Editing a minibinder against the cell division protein SepF

The target was SepF from Cyanobium, possibly a single domain of it: MQSPFGDWLPEVVVFHPIGFEDAQAIVEAVRELKTAVVHAGAMDRAEAQRLIDFVAGGVCAIDGQAECLDPLTFVFAPEVIALQRDRPAES

The starting design was a minibinder of 93 residues: SAKELLEWMKELVREQGNSEKSIIAYLGVLKALGPEELKEKFPEYFEEVPTEEEIDEAAREAAREVVEEGLSLDEAEEAFARRLKEAIERRRQ

This is the structural model for those sequences.
């Protein structure tokens, strides 16, 4: 979404990864200042965990944020997005 | 491929000015590769597949060195590999 004066509008992209190779696209979305919602439910549990850990590492490298919604569902956001949790993280 | 993903991650670290935080985050990315990919990436250091515990310990120790000694990205990767080799060797002792 463009803005006439260069204001940036938040975008949310929803990912349903099917393999570890999808990790780069997720991190790139956050690098482009988008918020990525990742649901890895189609992947084998162990492979999903590795994907999520890789993405979390990449997001951390660019000063981004990560929130766990459940073991297979995460929100990754750039630093400039106010990402808030309404309740303490369960684990 | 894992190699291509890691090189891409190194570019991200460099874009962040090789900050301490970004180098430590790269060590987390190495850890996330998992046992089989790590053995494939560092074949000269290991004859055996590392365990998840050995990988986690190596990453923590390398991160400590980054903080304490101000390691570069390449030095941090080397420290991780060295620590992982040492952890595997302790398993045999």
């Amino acid at each position: 979404m463009q803005s006439p004066f260069g204001d940036w509008l938040p975008e949310v992209v929803v990912f349903h990864p099917i393999g570890f190779e999808d990790a780069q696209a997720i991190v790139e979305a956050v690098r482009e200042l988008k918020t990525a919602v990742v649901h890895a439910g189609a992947m084998d549990r162990a492979e999903a965990q590795r994907l999520i850990d890789f993405v979390a590492g990449g997001v951390c490298a660019i000063d981004g944020q990560a929130e766990c919604l459940d073991p297979l569902t995460f929100v990754f956001a750039p630093e400039v997005i106010a990402l808030q949790r309404d309740r303490p993280a369960e684990s | 491929s894992a190699k291509e993903l890691l090189e891409w991650m190194k570019e991200l670290v460099r874009e962040q000015g090789n900050s301490e935080k970004s180098i430590i985050a790269y060590l987390g990315v190495l850890k996330a590769l998992g046992p089989e990919e790590l053995k494939e990436k560092f074949p000269e250091y290991f004859e055996e597949v590392p365990t998840e515990e050995e990988i986690d310990e190596a990453a923590r120790e390398a991160a400590r060195e980054v903080v304490e000694e101000g390691l570069s990205l390449d030095e941090a990767e080397e420290a991780f590999a060295r620590r992982l080799k040492e952890a595997i060797e302790r398993r045999r002792q």

The site lay mostly on the target's helices. It offered a nonpolar surface made of Phe20, Val27, Phe54, Cys60, Ala61 and Ile62, together with Gly57 and Gly58, which have no side chains to cover the backbone. SepF also presented polar and charged residues there, including Gln24, Glu28, Arg31, Arg50, Asp53 and Asp63. The binder met this surface mainly with its first helix, carrying Leu5, Trp8, Met9, Leu12 and Gln16, and its second, carrying Lys21, Ser22, Ala25, Val29 and Ala32.

All the structures and binding outcomes here were computed, and none was measured. Each round made a pair of edits to the working design, meaning the best binder so far, so each outcome belonged to the pair.

Round one made Gln16Arg and Gly28Gln, and predicted affinity rose. The binder's Gln16 had rested against the target's Ile62. Arginine kept that contact and added a salt bridge to the target's Asp63, a plausible source of the gain, since its long stem can pack while its positive tip reaches an acid. Binder position 28 had no steady contact before or after. Both edits entered the working design.

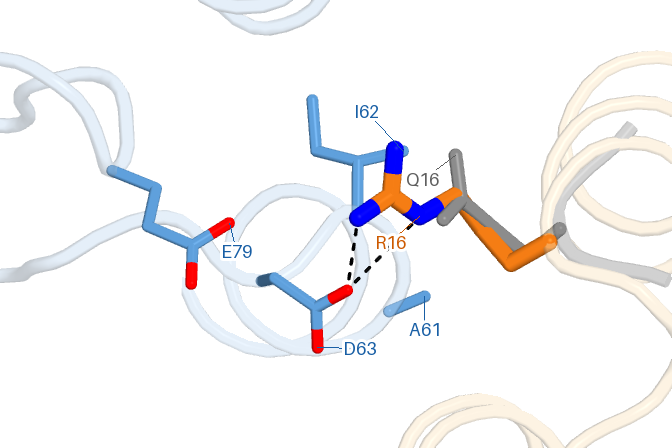
Gln16Arg is shown with the old side chain in gray, the new one in orange, and target residues Ala61, Ile62, Asp63 and Glu79 in blue. The close-ups each come from a single predicted structure, whose polar contacts are dashed; the discussion ignores those that don't recur across predictions.

In round two, Met9Phe and Leu33His made the modelled interaction weaker. The binder's Met9 had lain against the target's Phe54 and Gly58, and phenylalanine also reached Gly57 and Ala61 there, while the binder's Val29 lost its contact with that same Gly57. Histidine still met the target's Phe20, but offered it a more polar partner than leucine had. Either crowding or polarity may have been the cost, and neither edit was kept.

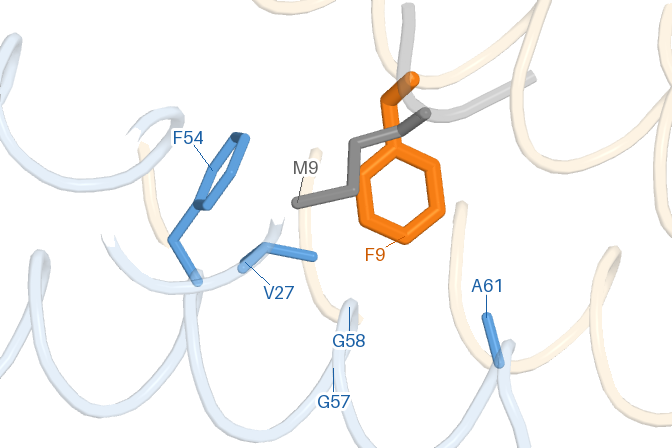
Met9Phe is shown with target residues Val27, Phe54, Gly57, Gly58 and Ala61.

Round three tried Met9Arg with Arg16Gln, and predicted affinity fell sharply. The binder could no longer be placed reliably, so only the old contacts offered clues. Glutamine could not supply the salt bridge to the target's Asp63, but the starting design had managed without it. The likelier trouble was a charge where methionine had covered the target's nonpolar Phe54 and Gly58.

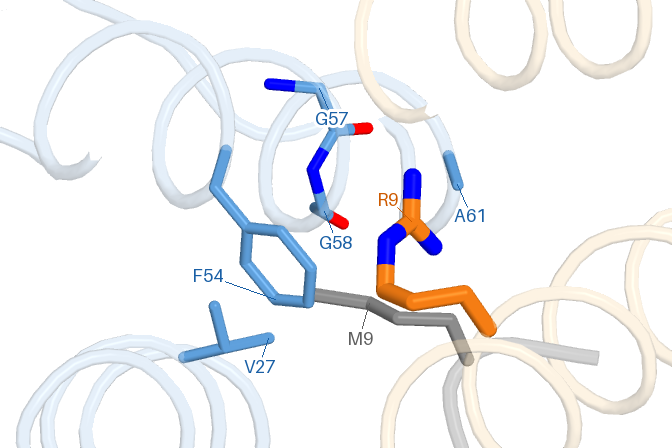
Met9Arg appears beside target residues Val27, Phe54, Gly57, Gly58 and Ala61.

With Trp8Val and Leu33Trp in round four, the modelled interaction became much weaker, and no trustworthy complex emerged. The binder's Trp8 had spanned the target's Gln24, Val27 and Glu28, hydrogen bonding to the glutamate. Valine has neither that reach nor a side-chain donor. Tryptophan may also have been too bulky to replace leucine beside the target's Phe20.

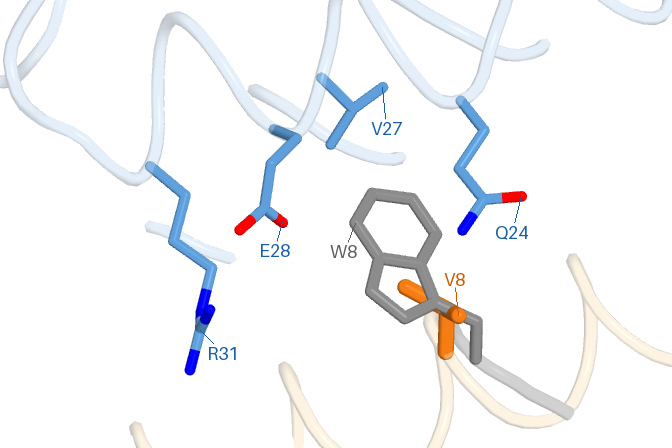
Trp8Val is drawn with target residues Gln24, Val27, Glu28 and Arg31.

Round five brought Leu12Trp and Lys21Leu, and predicted affinity fell steeply, leaving the binder's position uncertain. Its Leu12 had fitted against the target's Arg31 and Ile62, where a double ring may have lacked room. Its Lys21 had touched the target's Cys60 and paired with the target's Asp63, a charge pairing that leucine cannot make.

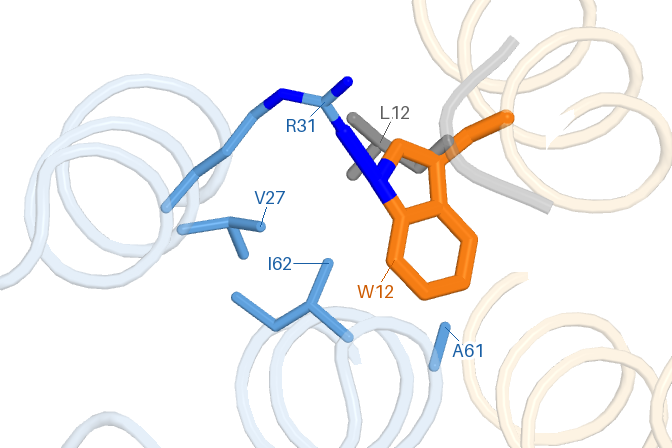
Leu12Trp is shown among target residues Val27, Arg31, Ala61 and Ile62.

Ser22Met and Thr51Asp, in round six, left the modelled interaction far weaker, with no dependable arrangement of the two chains. The binder's small Ser22 had sat against the target's Ala61, so methionine may have pushed the surfaces apart. Thr51, in a binder loop, had no lasting contact that could explain its part.

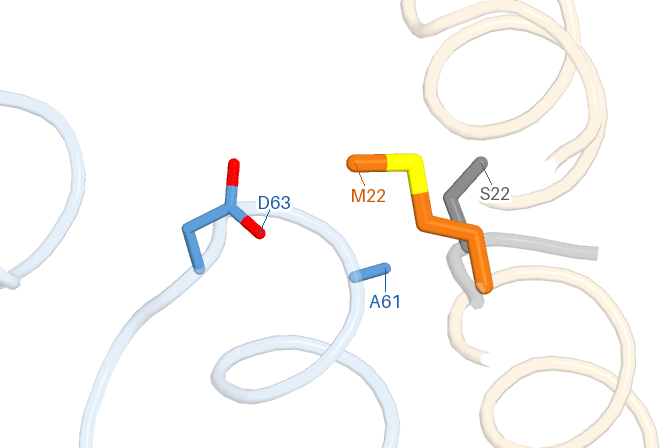
Ser22Met appears with target residues Ala61 and Asp63.

Round seven combined Trp8Leu with Lys21Asp, and predicted affinity fell a long way. The new contacts could not be established. Leucine could not reproduce tryptophan's hydrogen bond to the target's Glu28, and aspartate probably turned an attraction to the target's Asp63 into a repulsion.

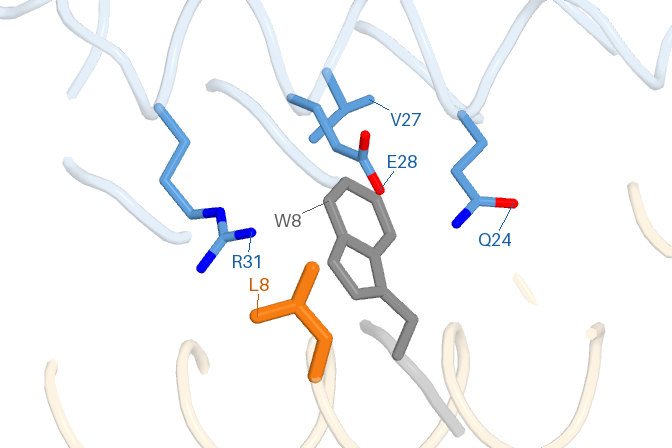
Trp8Leu is shown beside target residues Gln24, Val27, Glu28 and Arg31.

In round eight, Leu5Val and Ala25Leu made the modelled interaction much weaker, and the binder found no convincing placement. Its Leu5 had reached the target's Phe20, Gln24 and Phe54, which the shorter valine might have missed. Its Ala25 had faced the target's Cys60 and Ala61 with only a methyl group, so leucine may have acted as a wedge.

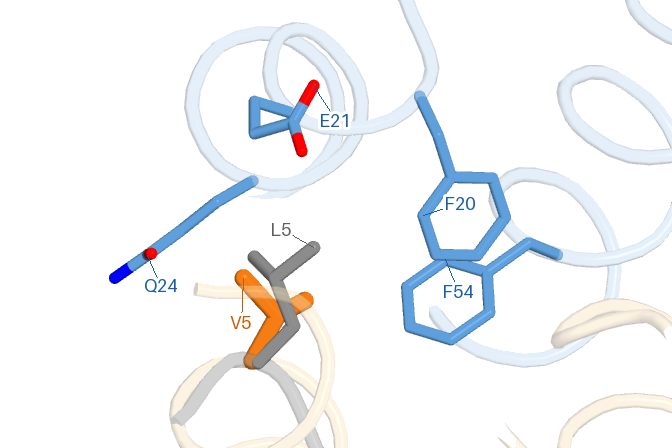
Leu5Val is drawn with target residues Phe20, Glu21, Gln24 and Phe54.

Round nine made Arg16Asp and Pro35Leu, with a large fall in predicted affinity and no reliable structure to inspect. Aspartate put a negative charge where arginine had paired with the target's Asp63, which suggested repulsion. The binder's Pro35 had only grazed the target's Arg50, although replacing a proline can also alter a protein's own shape.

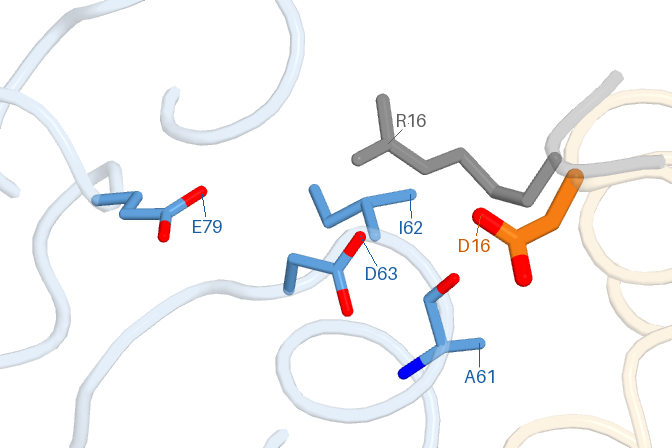
Arg16Asp appears with target residues Ala61, Ile62, Asp63 and Glu79.

After Arg16Leu and Ala25Thr in round ten, the modelled interaction was far weaker, and its geometry was again unclear. Leucine removed a positive partner for the target's Asp63. Threonine, which branches close to the backbone and suits helices less well than alanine, may have fitted poorly against the target's Cys60 and Ala61. The working design remained the one from round one.

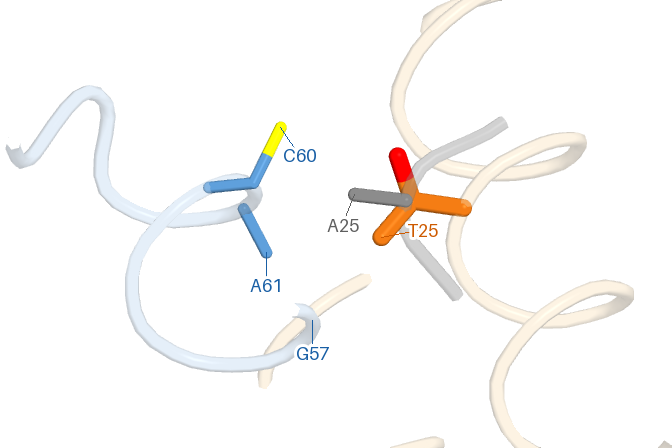
Ala25Thr is shown with target residues Gly57, Cys60 and Ala61.

Round eleven tried Val29Met with Leu33Val, and predicted affinity rose sharply. The binder's Val29 had touched the target's Phe54 and Gly57, and methionine extended this to the neighbouring Gly58. Its flexible, unbranched chain plausibly suited the flat surface over these glycines. Binder position 33 switched from the target's Phe20 to its Phe54, which the binder's Trp8 now also reached. The binder's Leu5 and Met9 gave up some contacts, with Met9 leaving the target's Gly58. Both edits were carried forward.

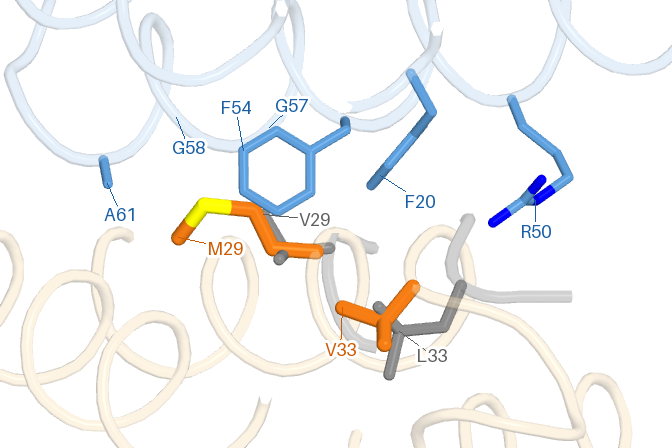
Val29Met and Leu33Val are drawn with target residues Phe20, Arg50, Phe54, Gly57, Gly58 and Ala61.

In round twelve, Met9Phe and Leu12Ile made the modelled interaction much weaker than in the new working design. Phenylalanine left the target's Phe54 for its Gly57, Gly58 and Ala61. Isoleucine held on to the target's Arg31 but lost its Ile62, and the binder's Ala25 came away from the target's Cys60. Both edits kept the side chains nonpolar, so shape seemed to matter as well.

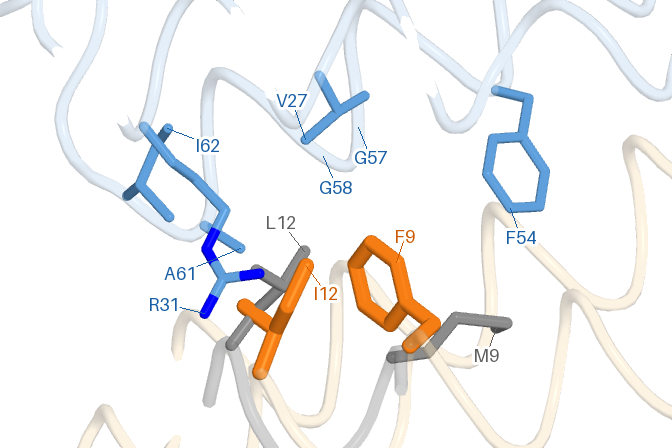
Leu12Ile and Met9Phe appear with target residues Val27, Arg31, Phe54, Gly57, Gly58, Ala61 and Ile62.

Round thirteen paired Trp8Gln with Gly34Gln, and predicted affinity fell. The binder's Gln8 hydrogen bonded to the target's Gln24, but tryptophan's broad packing and its bond to the target's Glu28 were gone. The binder's Gln34 gained a hydrogen bond to the target's Glu47 and leaned on its Arg50. These additions apparently did not make up for the lost ring.

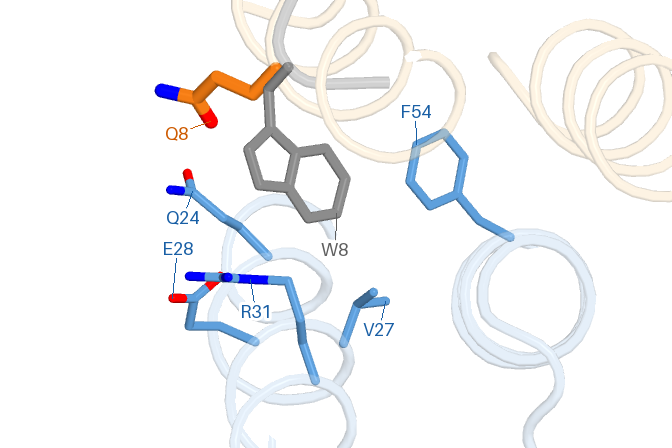
Trp8Gln is shown with target residues Gln24, Val27, Glu28, Arg31 and Phe54.

With Met9Leu and Val33Phe in round fourteen, predicted affinity fell heavily. Both binder positions touched the target's Phe54 before and after, and the binder's Leu5 even regained the target's Gln24. The contacts did not explain this loss.

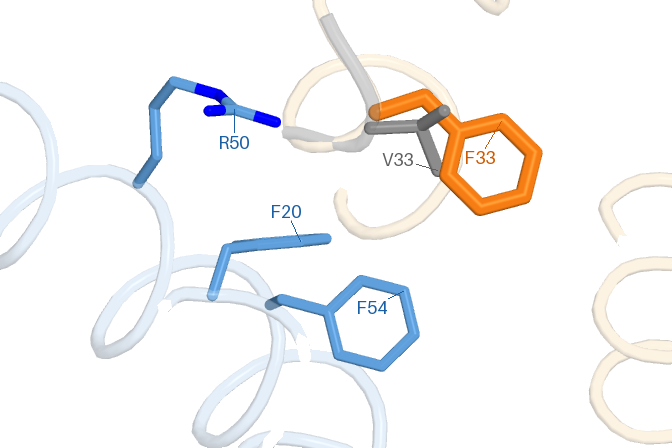
Val33Phe is drawn beside target residues Phe20, Arg50 and Phe54.

Round fifteen introduced Arg16Glu and Ala32Gly, and the modelled interaction got weaker. Glutamate still lay against the target's Ile62, but lost the hydrogen bond that arginine by then made to that residue's backbone. It also set a like charge near the target's Asp63 in place of the salt bridge. Glycine kept a backbone hydrogen bond to the target's Arg50 but gave up alanine's contact with its Asp53 and Phe54. Either edit could have contributed.

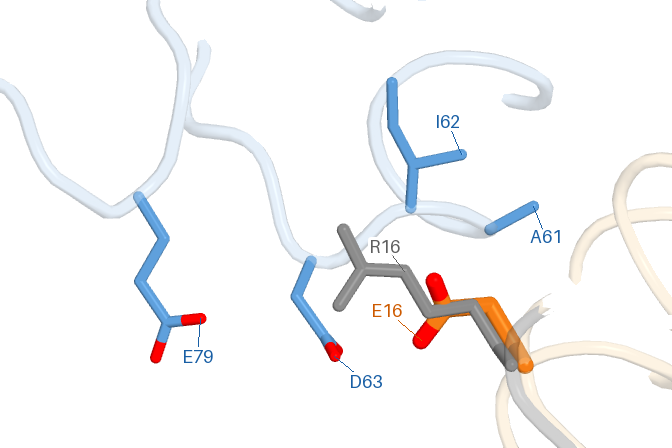
Arg16Glu appears beside target residues Ala61, Ile62, Asp63 and Glu79.

Arg16Lys and Ala25Leu followed in round sixteen, and predicted affinity fell steeply. Lysine preserved the salt bridge to the target's Asp63, though not the hydrogen bond to the backbone of its Ile62. Leucine still met the target's Cys60 and Ala61, but the binder's Lys21 lost hold of the target's Cys60 and Asp63. As in round eight, extra bulk at binder position 25 may have propped the second helix away.

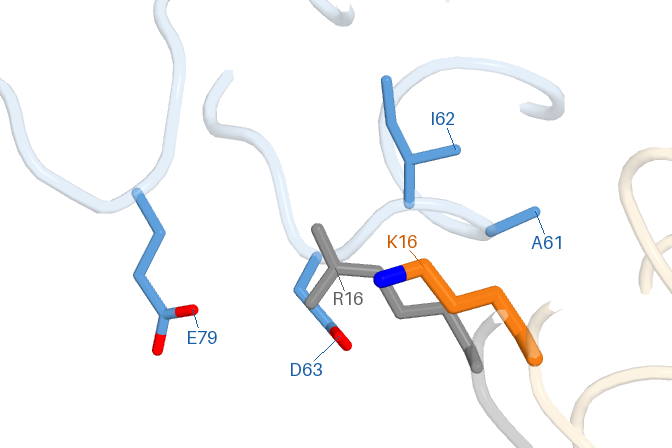
Arg16Lys is shown with target residues Ala61, Ile62, Asp63 and Glu79.

Round seventeen made Ala25Gly and Val33Leu, and the modelled interaction got stronger. Where alanine had pressed on the target's Cys60 and Ala61, glycine only brushed them and the nearby Gly57 and Gly58, perhaps letting the helix settle more comfortably. Leucine reached both Phe20 and Phe54 of the target, whereas valine had reached only the latter. The binder's Arg16 added packing against the target's Asp63, while the binder's Leu5 left the target's Phe54. Both edits were kept.

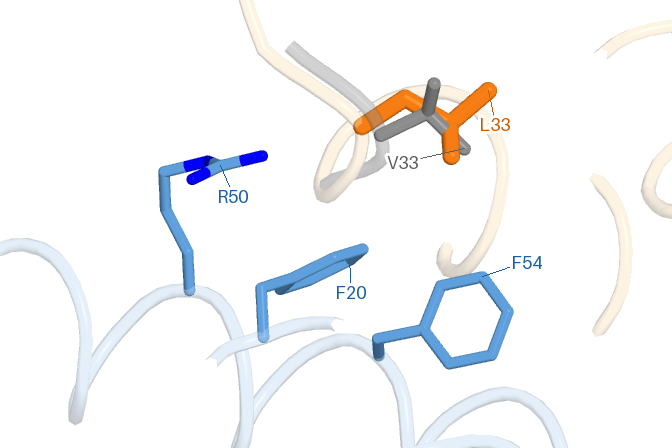
Val33Leu is drawn with target residues Phe20, Arg50 and Phe54.

That design was the best overall, with predicted affinity far above the start. It carried Gln16Arg, Ala25Gly, Gly28Gln and Val29Met, while position 33 had returned to its original leucine.

Its sequence was: SAKELLEWMKELVRERGNSEKSIIGYLQMLKALGPEELKEKFPEYFEEVPTEEEIDEAAREAAREVVEEGLSLDEAEEAFARRLKEAIERRRQ

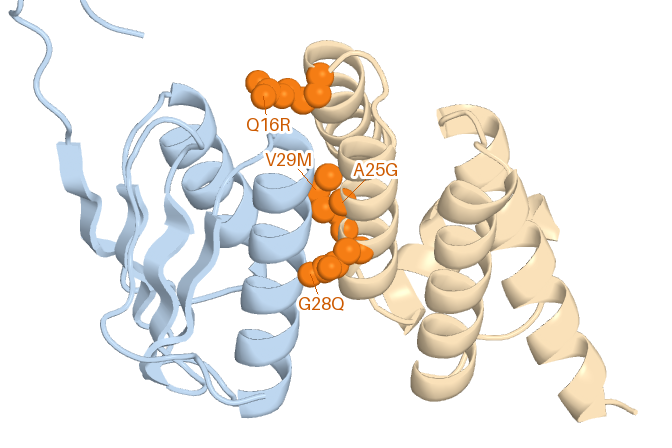
The whole final complex is shown with the target in pale blue, the binder in pale orange, and the side chains that differ from the start as orange spheres.

So what did SepF want from a binder? Because the edits came in pairs, the preference at any single position remained an inference. The predictions favored a nonpolar core around the target's Phe54, built from the binder's Trp8, Met9, Met29, Ala32 and Leu33. That meant a broad ring with a hydrogen bond donor at binder position 8, flexible methionines at 9 and 29, a small side chain at 32 and a medium aliphatic one at 33. They also favored leucine at 12, against the target's Arg31 and Ile62, and very small residues at 22 and 25, facing the target's Ala61.

Around that core, the predictions favored complementary charges, with the binder's Arg16 and Lys21 pairing with the target's Asp63. In the final model, the binder's Glu11 and Glu15, which were never edited, paired with the target's Arg31, and the binder's Gln28 hydrogen bonded to the backbone of the target's Asp53. The changes to avoid in the binder, judging by the designs predicted to bind more weakly, were replacing Trp8, Met9 or Leu12, removing or reversing the positive charge at 16 or 21, putting a ring at 33, and adding bulk at 22 or 25.